Client: The target is a bacterial acyl-CoA thioesterase: MSENISFETTIRVRYCEVDKMGVLHHSRYLAYFEIGRTEFLRTSGFSYREFEDARLYLVIVKVSCNYKYPIRYDDVVRVITTLKRMTPAKIEHTYEIWNEDKSILHAAGESTLACVDDTGTLQRIPDFLLNLSYPSPPKSGGD

The starting nanobody, numbered sequentially along its chain, is: QVQLQESGGGLVQAGGSLRLSCAASGNEDRLKLMGWYRQAPGKEREFVAAIFSSGNTYYADSVKGRFTISRDNAKNTVYLQMNSLKPEDTAVYYCASFSDTYWGQGTQVTVSS

Predicted complex (target, then binder):
């Protein structure tokens, strides 16, 4: 397969996110994955909220995380979200959580989304979503 | 519980323009994402354009730059402005609401060379 499209999110670990040992709670890794894929979609010009307003609910069917090295309070991590595959039935992402200089891989994971309506019935993922473009923002356009 | 009625199709020479309209009624929650699809004889249905009630749009590559989708939320009407038409744009054009659940009856567009 050709190179997949990826997006990077930077997160500083907050005190409320760690356990008694000062280590990021295992459940927070999944929240970091969610932040990554949510912000990734925004680069296409759409949001999950807009889809939900249109009765298109993208829900987790499966998620996994392999924990390699602990993340600690006040660490800065980089969450790399990659669009692995998108079909009419499902959307698959992979995730890597790296330390700030990308020398240590802290965790890796995957998720599978399906589309349901407001009654929870499976829906086909619309064709336009299957072909979304992720344009780059202007480099120094924030000037 | 959604009704969609297309209009504005017809016969046009290559290079010409047409504007399609889709009048929608019914459950407004089902009208927040609307779009156009087309189907030429012997071919599968092809996505053309989509528009959210927010105004966000998306186009198929084959029509980008030539077609413009717009909507009037007060009238629940979606428009497709088709410029620089080509014979390969000949198809029945269908208005659809989200998830392709509700469809109009279609309007024929024929582009002659």
């Amino acid at each position: 397969m050709s190179e997949n499209i990826s997006f990077e999110t930077t997160i500083r670990v907050r005190y409320c996110e760690v356990d008694k040992m000062g280590v990021l709670h295992h459940s927070r890794y999944l929240a970091y994955f969610e932040i990554g894929r949510t912000e990734f979609l925004r680069t296409s010009g759409f949001s999950y909220r807009e889809f939900e307003d249109a009765r298109l609910y993208l829900v987790i069917v499966k998620v996994s995380c392999n924990y390699k090295y602990p993340i600690r309070y006040d660490d800065v991590v980089r969450v790399i979200t990659t669009l692995k595959r998108m079909t009419p039935a499902k959307i698959e992402h992979t995730y890597e959580i790296w330390n700030e200089d990308k020398s240590i891989l802290h965790a890796a994971g995957e998720s599978t989304l399906a589309c349901v309506d407001d009654t929870g019935t499976l829906q086909r993922i619309p064709d336009f979503l299957l072909n979304l473009s992720y344009p780059s923002p202007p480099k120094s356009g924030g000037d | 519980q959604v009704q969609l009625q297309e209009s504005g199709g017809g016969l046009v020479q290559a290079g010409g323009s047409l504007r399609l309209s889709c009048a929608a009624s019914g459950n407004e929650d089902r009208l927040k994402l609307m779009g156009w699809y087309r189907q030429a004889p012997g071919k599968e249905r092809e996505f053309v354009a989509a528009i959210f009630s927010s105004g966000n749009t998306y186009y198929a590559d084959s029509v980008k730059g030539r077609f413009t989708i717009s909507r009037d939320n007060a009238k629940n009407t979606v428009y497709l402005q088709m410029n620089s038409l080509k014979p390969e744009d000949t198809a029945v054009y269908y208005c659809a609401s989200f998830s392709d659940t509700y469809w109009g009856q279609g309007t024929q567009v024929t582009v002659s060379s």

Consultant: Every structure and every effect on binding here comes from computation, not experiment.

Client: Does the design with F52L and Y58F retain less affinity than its parent, the starting nanobody?

Consultant: Yes, it is predicted to retain less. In CDR2, F52 lies against the target's F46, E50, F51 and F128, while Y58 meets target F46, F128 and L132 and hydrogen-bonds to the N131 backbone. The design has no reliable placement, so losing either the ring at 52 or the hydroxyl at 58 could be responsible. The parent stays.

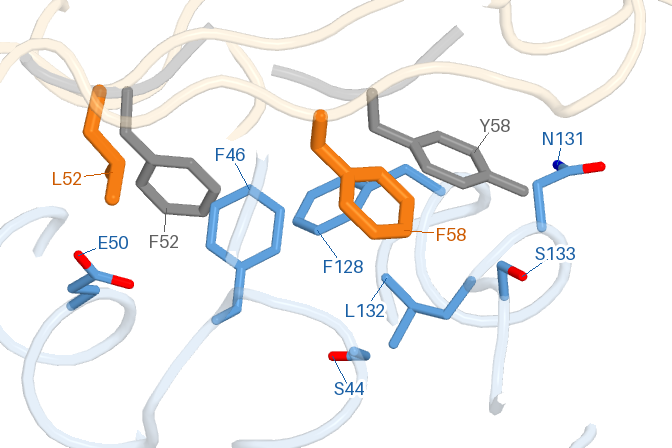
F52L and Y58F near target F46, E50, F128 and N131, with old side chains gray, new ones orange and target residues blue. Throughout, dashed lines are the polar contacts of just the one model drawn; the discussion ignores those that don't recur across predictions.

Client: Do L33I and T101A make a better or a worse binder?

Consultant: A worse one, by prediction. L33 in CDR1 rests on target F128, whereas T101 in CDR3 has no lasting contact. Isoleucine branches closer to the backbone and may fit that ring less well, but the new geometry is uncertain and neither swap is isolated.

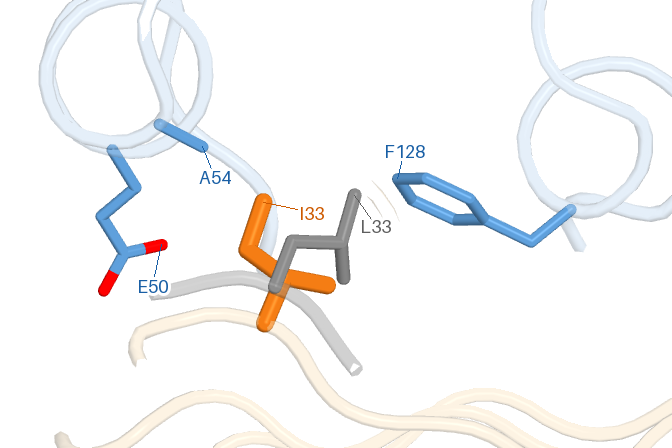
L33I beside target E50, A54 and F128.

Client: Is it correct that R30L with F52D outperforms the parent?

Consultant: No, it is predicted to underperform badly. The binder gives up the charge behind R30's salt bridge to target D118, and its aromatic F52 becomes an acid. No dependable structure emerges, but aspartate probably suits neither the target's phenylalanines nor its negative E50.

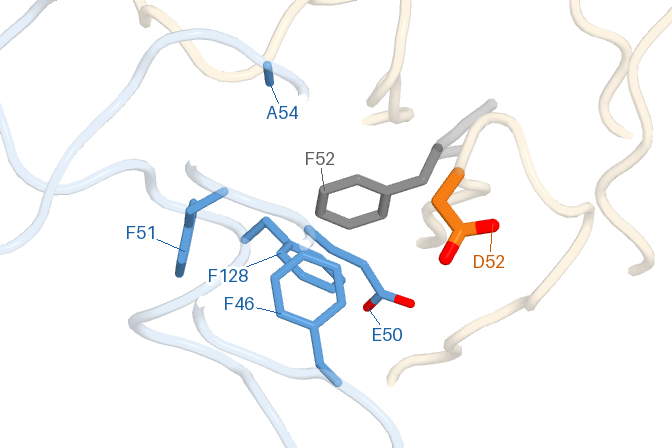
F52D among target F46, E50, F51 and F128.

Client: Is a design with R30K, L33V and F98A likely to gain or lose affinity?

Consultant: It is expected to lose affinity. Lysine keeps the charge that pairs with target D118, but valine shortens the reach toward target F128, and alanine removes a CDR3 ring that grazes target L56 and P126. Lost hydrophobic bulk is a plausible cause, though the new contacts are unresolved.

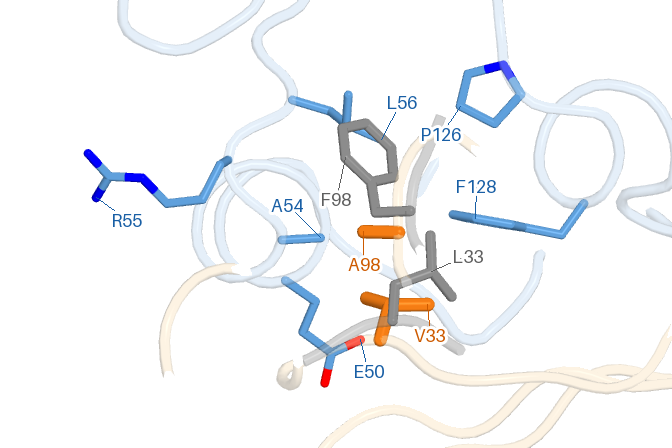
L33V and F98A with target L56, P126 and F128.

Client: Is binding lost with L33G, S54A and T57N?

Consultant: Yes, predicted binding declines sharply. Glycine leaves no side chain to meet target F128, and alanine cannot make S54's hydrogen bond to target E50. T57 only brushes target F46. Without a trustworthy model of the complex, I can't apportion the loss.

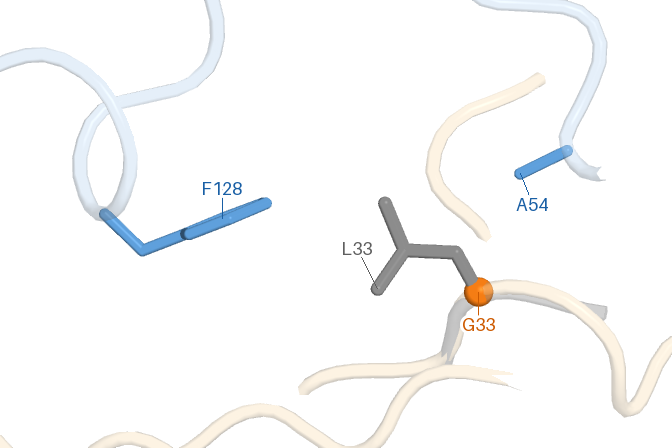
L33G near target A54 and F128, with the variant laid onto the parent's pose.

Client: Does the R30D and L33T design retain less affinity?

Consultant: Yes, far less in the predictions. An acid replaces the arginine paired with target D118, which could turn attraction into repulsion. Threonine also offers target F128 a smaller, more polar partner. Both are inferences from the parent, since this design's position is unclear.

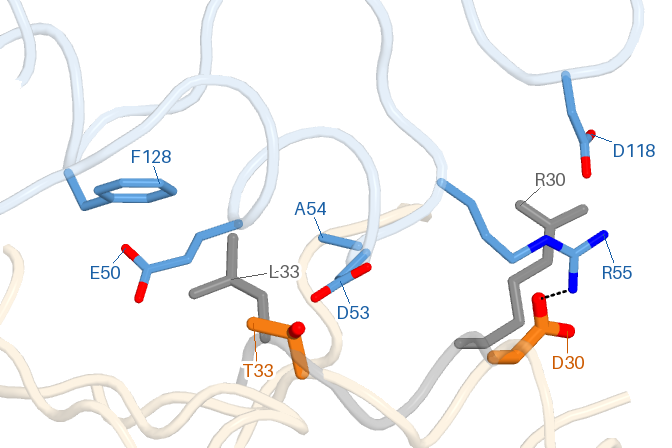
R30D and L33T with target R55, D118 and F128.

Client: Do K32V and S54Y make the binder better or worse?

Consultant: Much worse, as modelled. In the parent, K32 leans on target A54 and the small S54 hydrogen-bonds to target E50. Tyrosine keeps a hydroxyl but carries it much farther out, so it may crowd that helix. The design finds no convincing fit to confirm this.

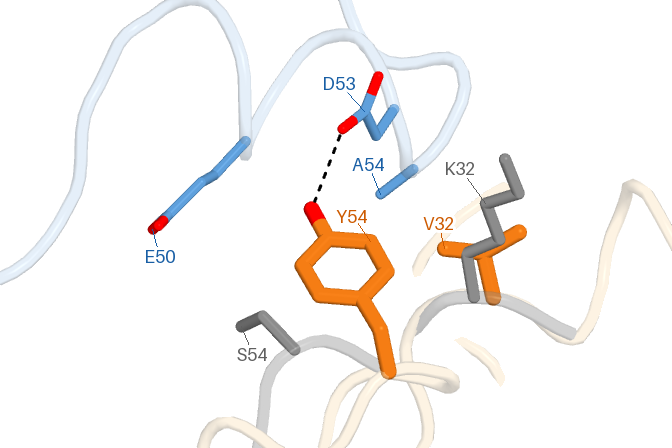
K32V and S54Y facing target E50, D53 and A54.

Client: Does the design with D29L, F98Y and D100E outperform the parent?

Consultant: No, its computed binding falls far short. Leucine cannot keep the salt bridge from CDR1's D29 to target R55. F98 only skims target L56 and P126, as D100 does target R124. That makes the lost charge a reasonable suspect, but the swaps come together and their new contacts are unknown.

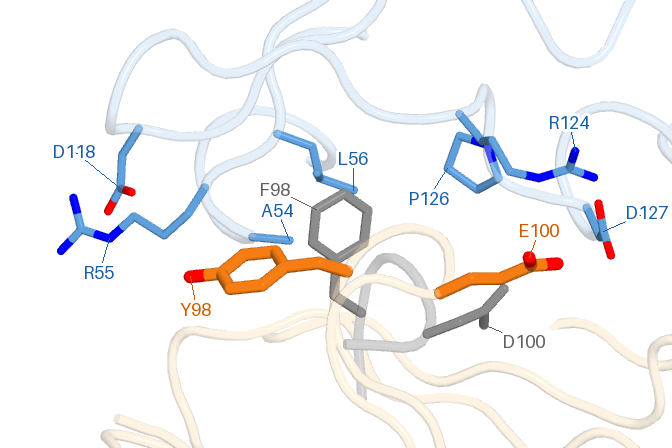
F98Y and D100E near target R55, L56, R124 and P126.

Client: Assess whether F52K with S99H is likely to gain or lose affinity.

Consultant: It is predicted to lose a great deal. S99 hardly reaches target Q123, while F52 sits among the target's aromatic rings. A charged, flexible lysine is probably a poor substitute there, although the design cannot be placed with any certainty.

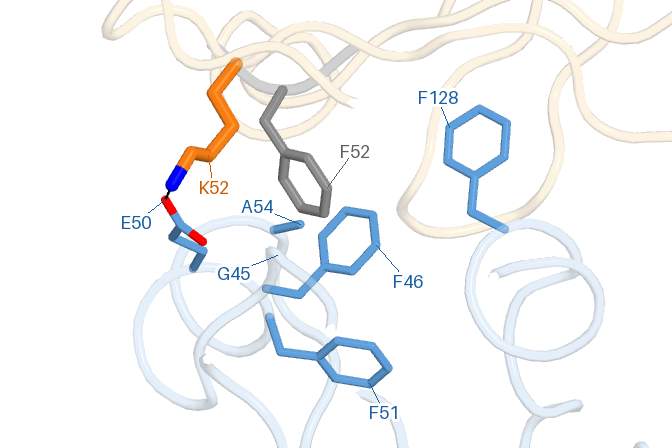
F52K amid target F46, E50, F51 and F128.

Client: Is binding lost with N56R, F98Y and S99V?

Consultant: No, predicted binding rises greatly, and this becomes the parent. Like N56, R56 hydrogen-bonds to the backbone of target G45, but it exchanges a hydrogen bond to target E50 for a salt bridge and lies against S47 instead of F46. In CDR3, glancing contacts give way to packing, with Y98 on target P126 and V99 on target L56.

Elsewhere, binder K32 gains a salt bridge to target D53, binder Y58 moves its hydrogen bond from target N131 to G45, and binder F52 leaves target F46. Better charge pairing and closer packing may both contribute, so no single swap gets the credit.

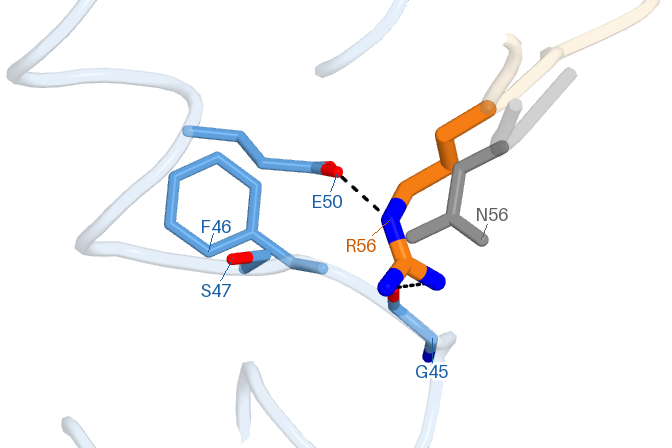
N56R beside target G45, F46, S47 and E50.

Client: Does F52V with Y98N retain less affinity than this new parent?

Consultant: Yes, it is expected to retain far less. The binder loses the ring at 52, which covers target E50, F51, A54 and F128, and the ring at 98, which meets target P126. The smaller replacements presumably cannot span those surfaces, though where they sit is uncertain.

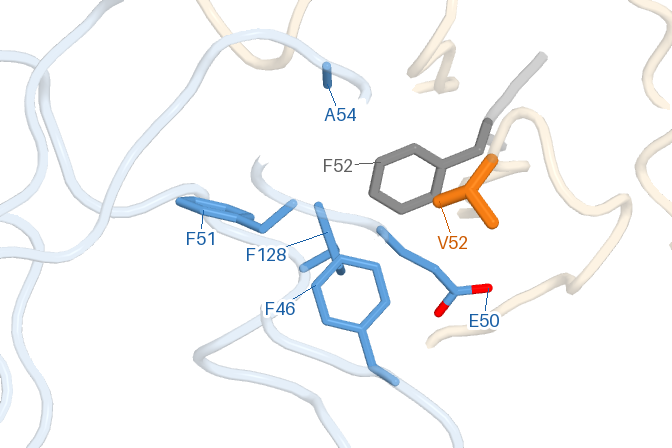
F52V with target E50, F51, A54 and F128.

Client: Is the binder better or worse with L33P and Y58P?

Consultant: Far worse, by prediction. L33 and Y58 both touch target F128, and Y58 also reaches target L132 and the G45 backbone. Proline lacks their reach and may distort the strands supporting the binder's loops. No clear binding arrangement emerges.

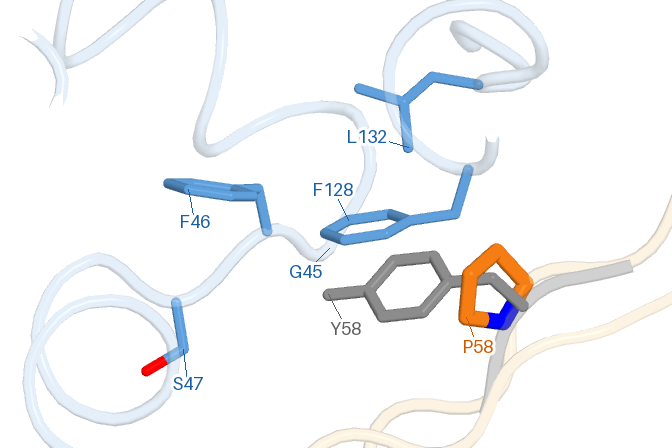
Y58P near target G45, F128 and L132, with the variant laid onto the parent's pose.

Client: Is it fair to say that N27F, L33F and A50Y together outperform the parent?

Consultant: No, modelled binding is much weaker. N27 has no persistent contact, but L33 adjoins target F128, as does A50 in CDR2. Large rings at 33 and 50 may overfill that space. The new geometry is unreliable, so crowding remains a guess.

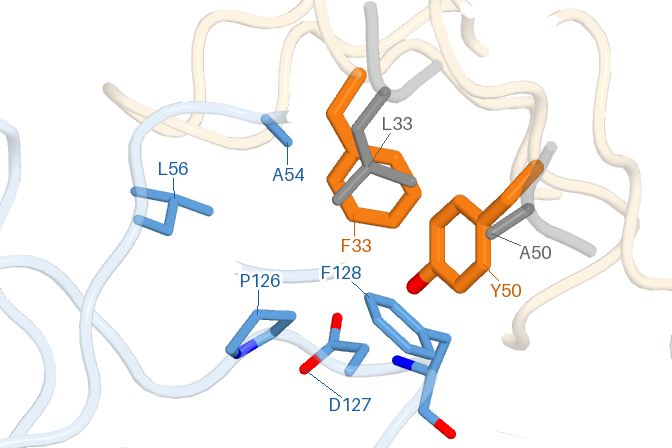
L33F and A50Y around target A54, P126 and F128.

Client: Should I expect L33V with S53R to gain or lose affinity?

Consultant: Expect a large loss. Valine again shortens the side chain facing target F128. S53 lies just within reach of target D53, so arginine might seem a natural partner, but there is no credible structure showing such a pair. Either swap could do the damage.

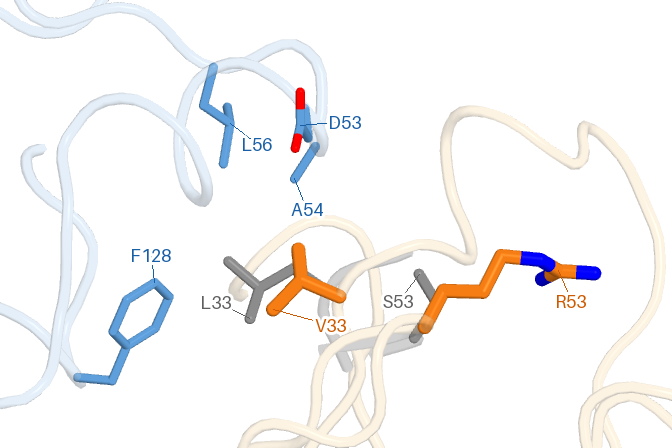
L33V and S53R near target D53, A54 and F128.

Client: Is binding lost with R30K and D100G?

Consultant: Yes, computed binding declines. R30 holds no stable contact in this parent, and neither does its replacement. D100 hydrogen-bonds to target Q123, while glycine makes no lasting contact. Losing those bonds seems to outweigh any relief from removing an acid near target D117.

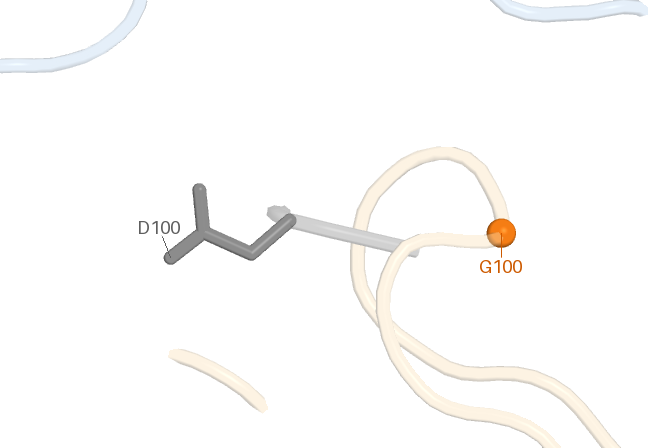
D100G, with the parent laid onto the new pose and no target residue close enough to draw.

Client: Does the T57A and V99S design retain less affinity?

Consultant: No, it is predicted to hold more, and it becomes the parent. Binder position 57 has no steady partner before or after. Position 99 returns to serine and rests on target P126 instead of L56. Meanwhile, binder R30 regains its salt bridge to target D118, and binder Y98 settles against target R55 and hydrogen-bonds to its backbone. Serine may let CDR3 seat better, though T57A could act indirectly.

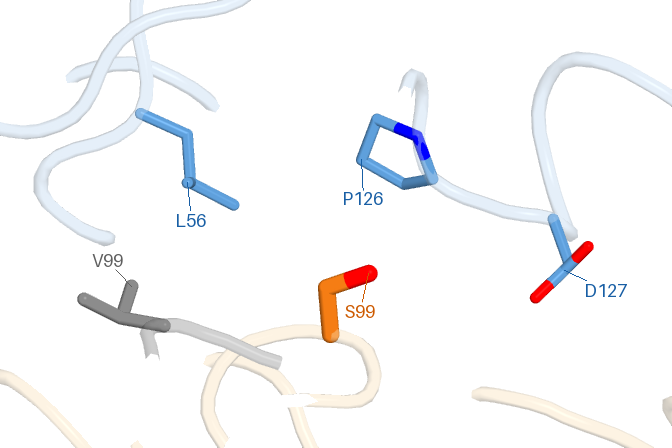
V99S near target L56, P126 and D127, with the previous parent laid onto the new pose.

Client: Do Y59H and Y98R turn that parent into a better or a worse binder?

Consultant: A worse one, as predicted. R98 keeps the hydrogen bond to the backbone of target R55 but loses tyrosine's packing against target R55, L56 and D117. Binder R30 also parts from target D118, and binder F52 from target A54. Position 59 loses only a faint touch on target N131, so the missing ring at 98 is the likelier cause.

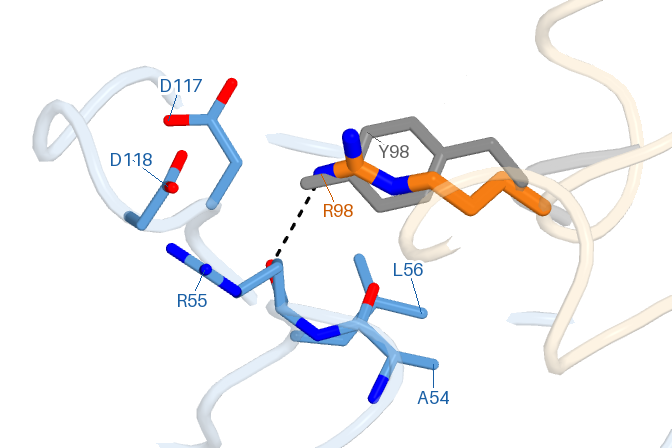
Y98R beside target R55, L56 and D117.

Client: Does the design with D29S, Y98P and D100S outperform the parent?

Consultant: No, it is predicted to underperform by a wide margin. The serines remove the charges that pair D29 with target R55 and D100, in this parent, with target R124. Proline removes the ring lying along target R55 and L56 and may bend CDR3. The resulting complex is too uncertain to separate these effects.

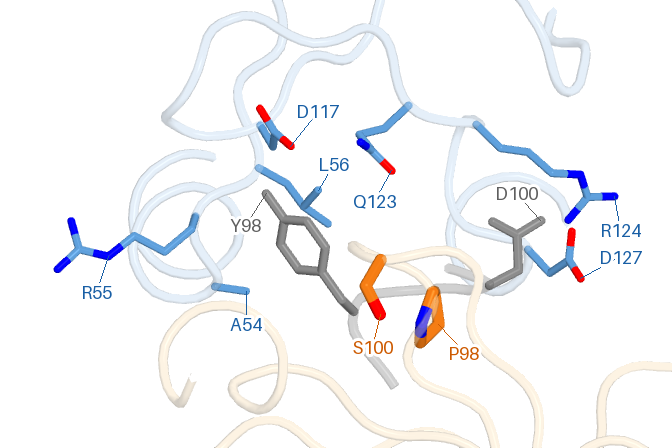
Y98P and D100S with target R55, L56, D117 and R124.

Client: Which design is best overall?

Consultant: The one carrying N56R, T57A and F98Y, with position 99 back at serine. Its predicted binding is far better than the starting nanobody's, and its sequence is: QVQLQESGGGLVQAGGSLRLSCAASGNEDRLKLMGWYRQAPGKEREFVAAIFSSGRAYYADSVKGRFTISRDNAKNTVYLQMNSLKPEDTAVYYCASYSDTYWGQGTQVTVSS

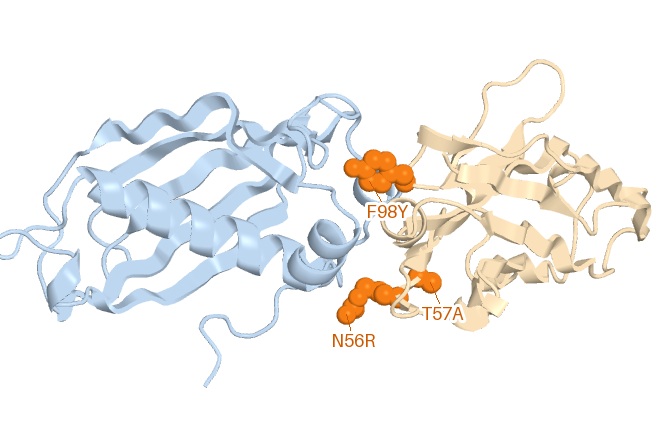
The whole final complex, with the target pale blue, the binder pale orange and side chains that differ from the start as orange spheres.

Client: What does this target want from a binder?

Consultant: The predictions favor a fitted hydrophobic center around target F128, built from binder L33 and the aromatic F47, F52 and Y58. They also favor tyrosine at binder 98, against target R55 and L56, with a small serine at 99. F98Y appears in a losing design too, so its context matters.

Around that center, they favor complementary charges. Binder R56, K32 and R30 meet target E50, D53 and D118 respectively, while binder D29 and D100 meet target R55 and R124. A small hydrogen-bonding side chain at binder 54 also suits target E50.

Because the swaps come in groups, the cautions for individual binder positions are inferences. The predictions argue against removing the rings at 52 and 98, reshaping L33, adding bulk at 50 or 54, putting proline at contact positions, and neutralizing or reversing the paired charges.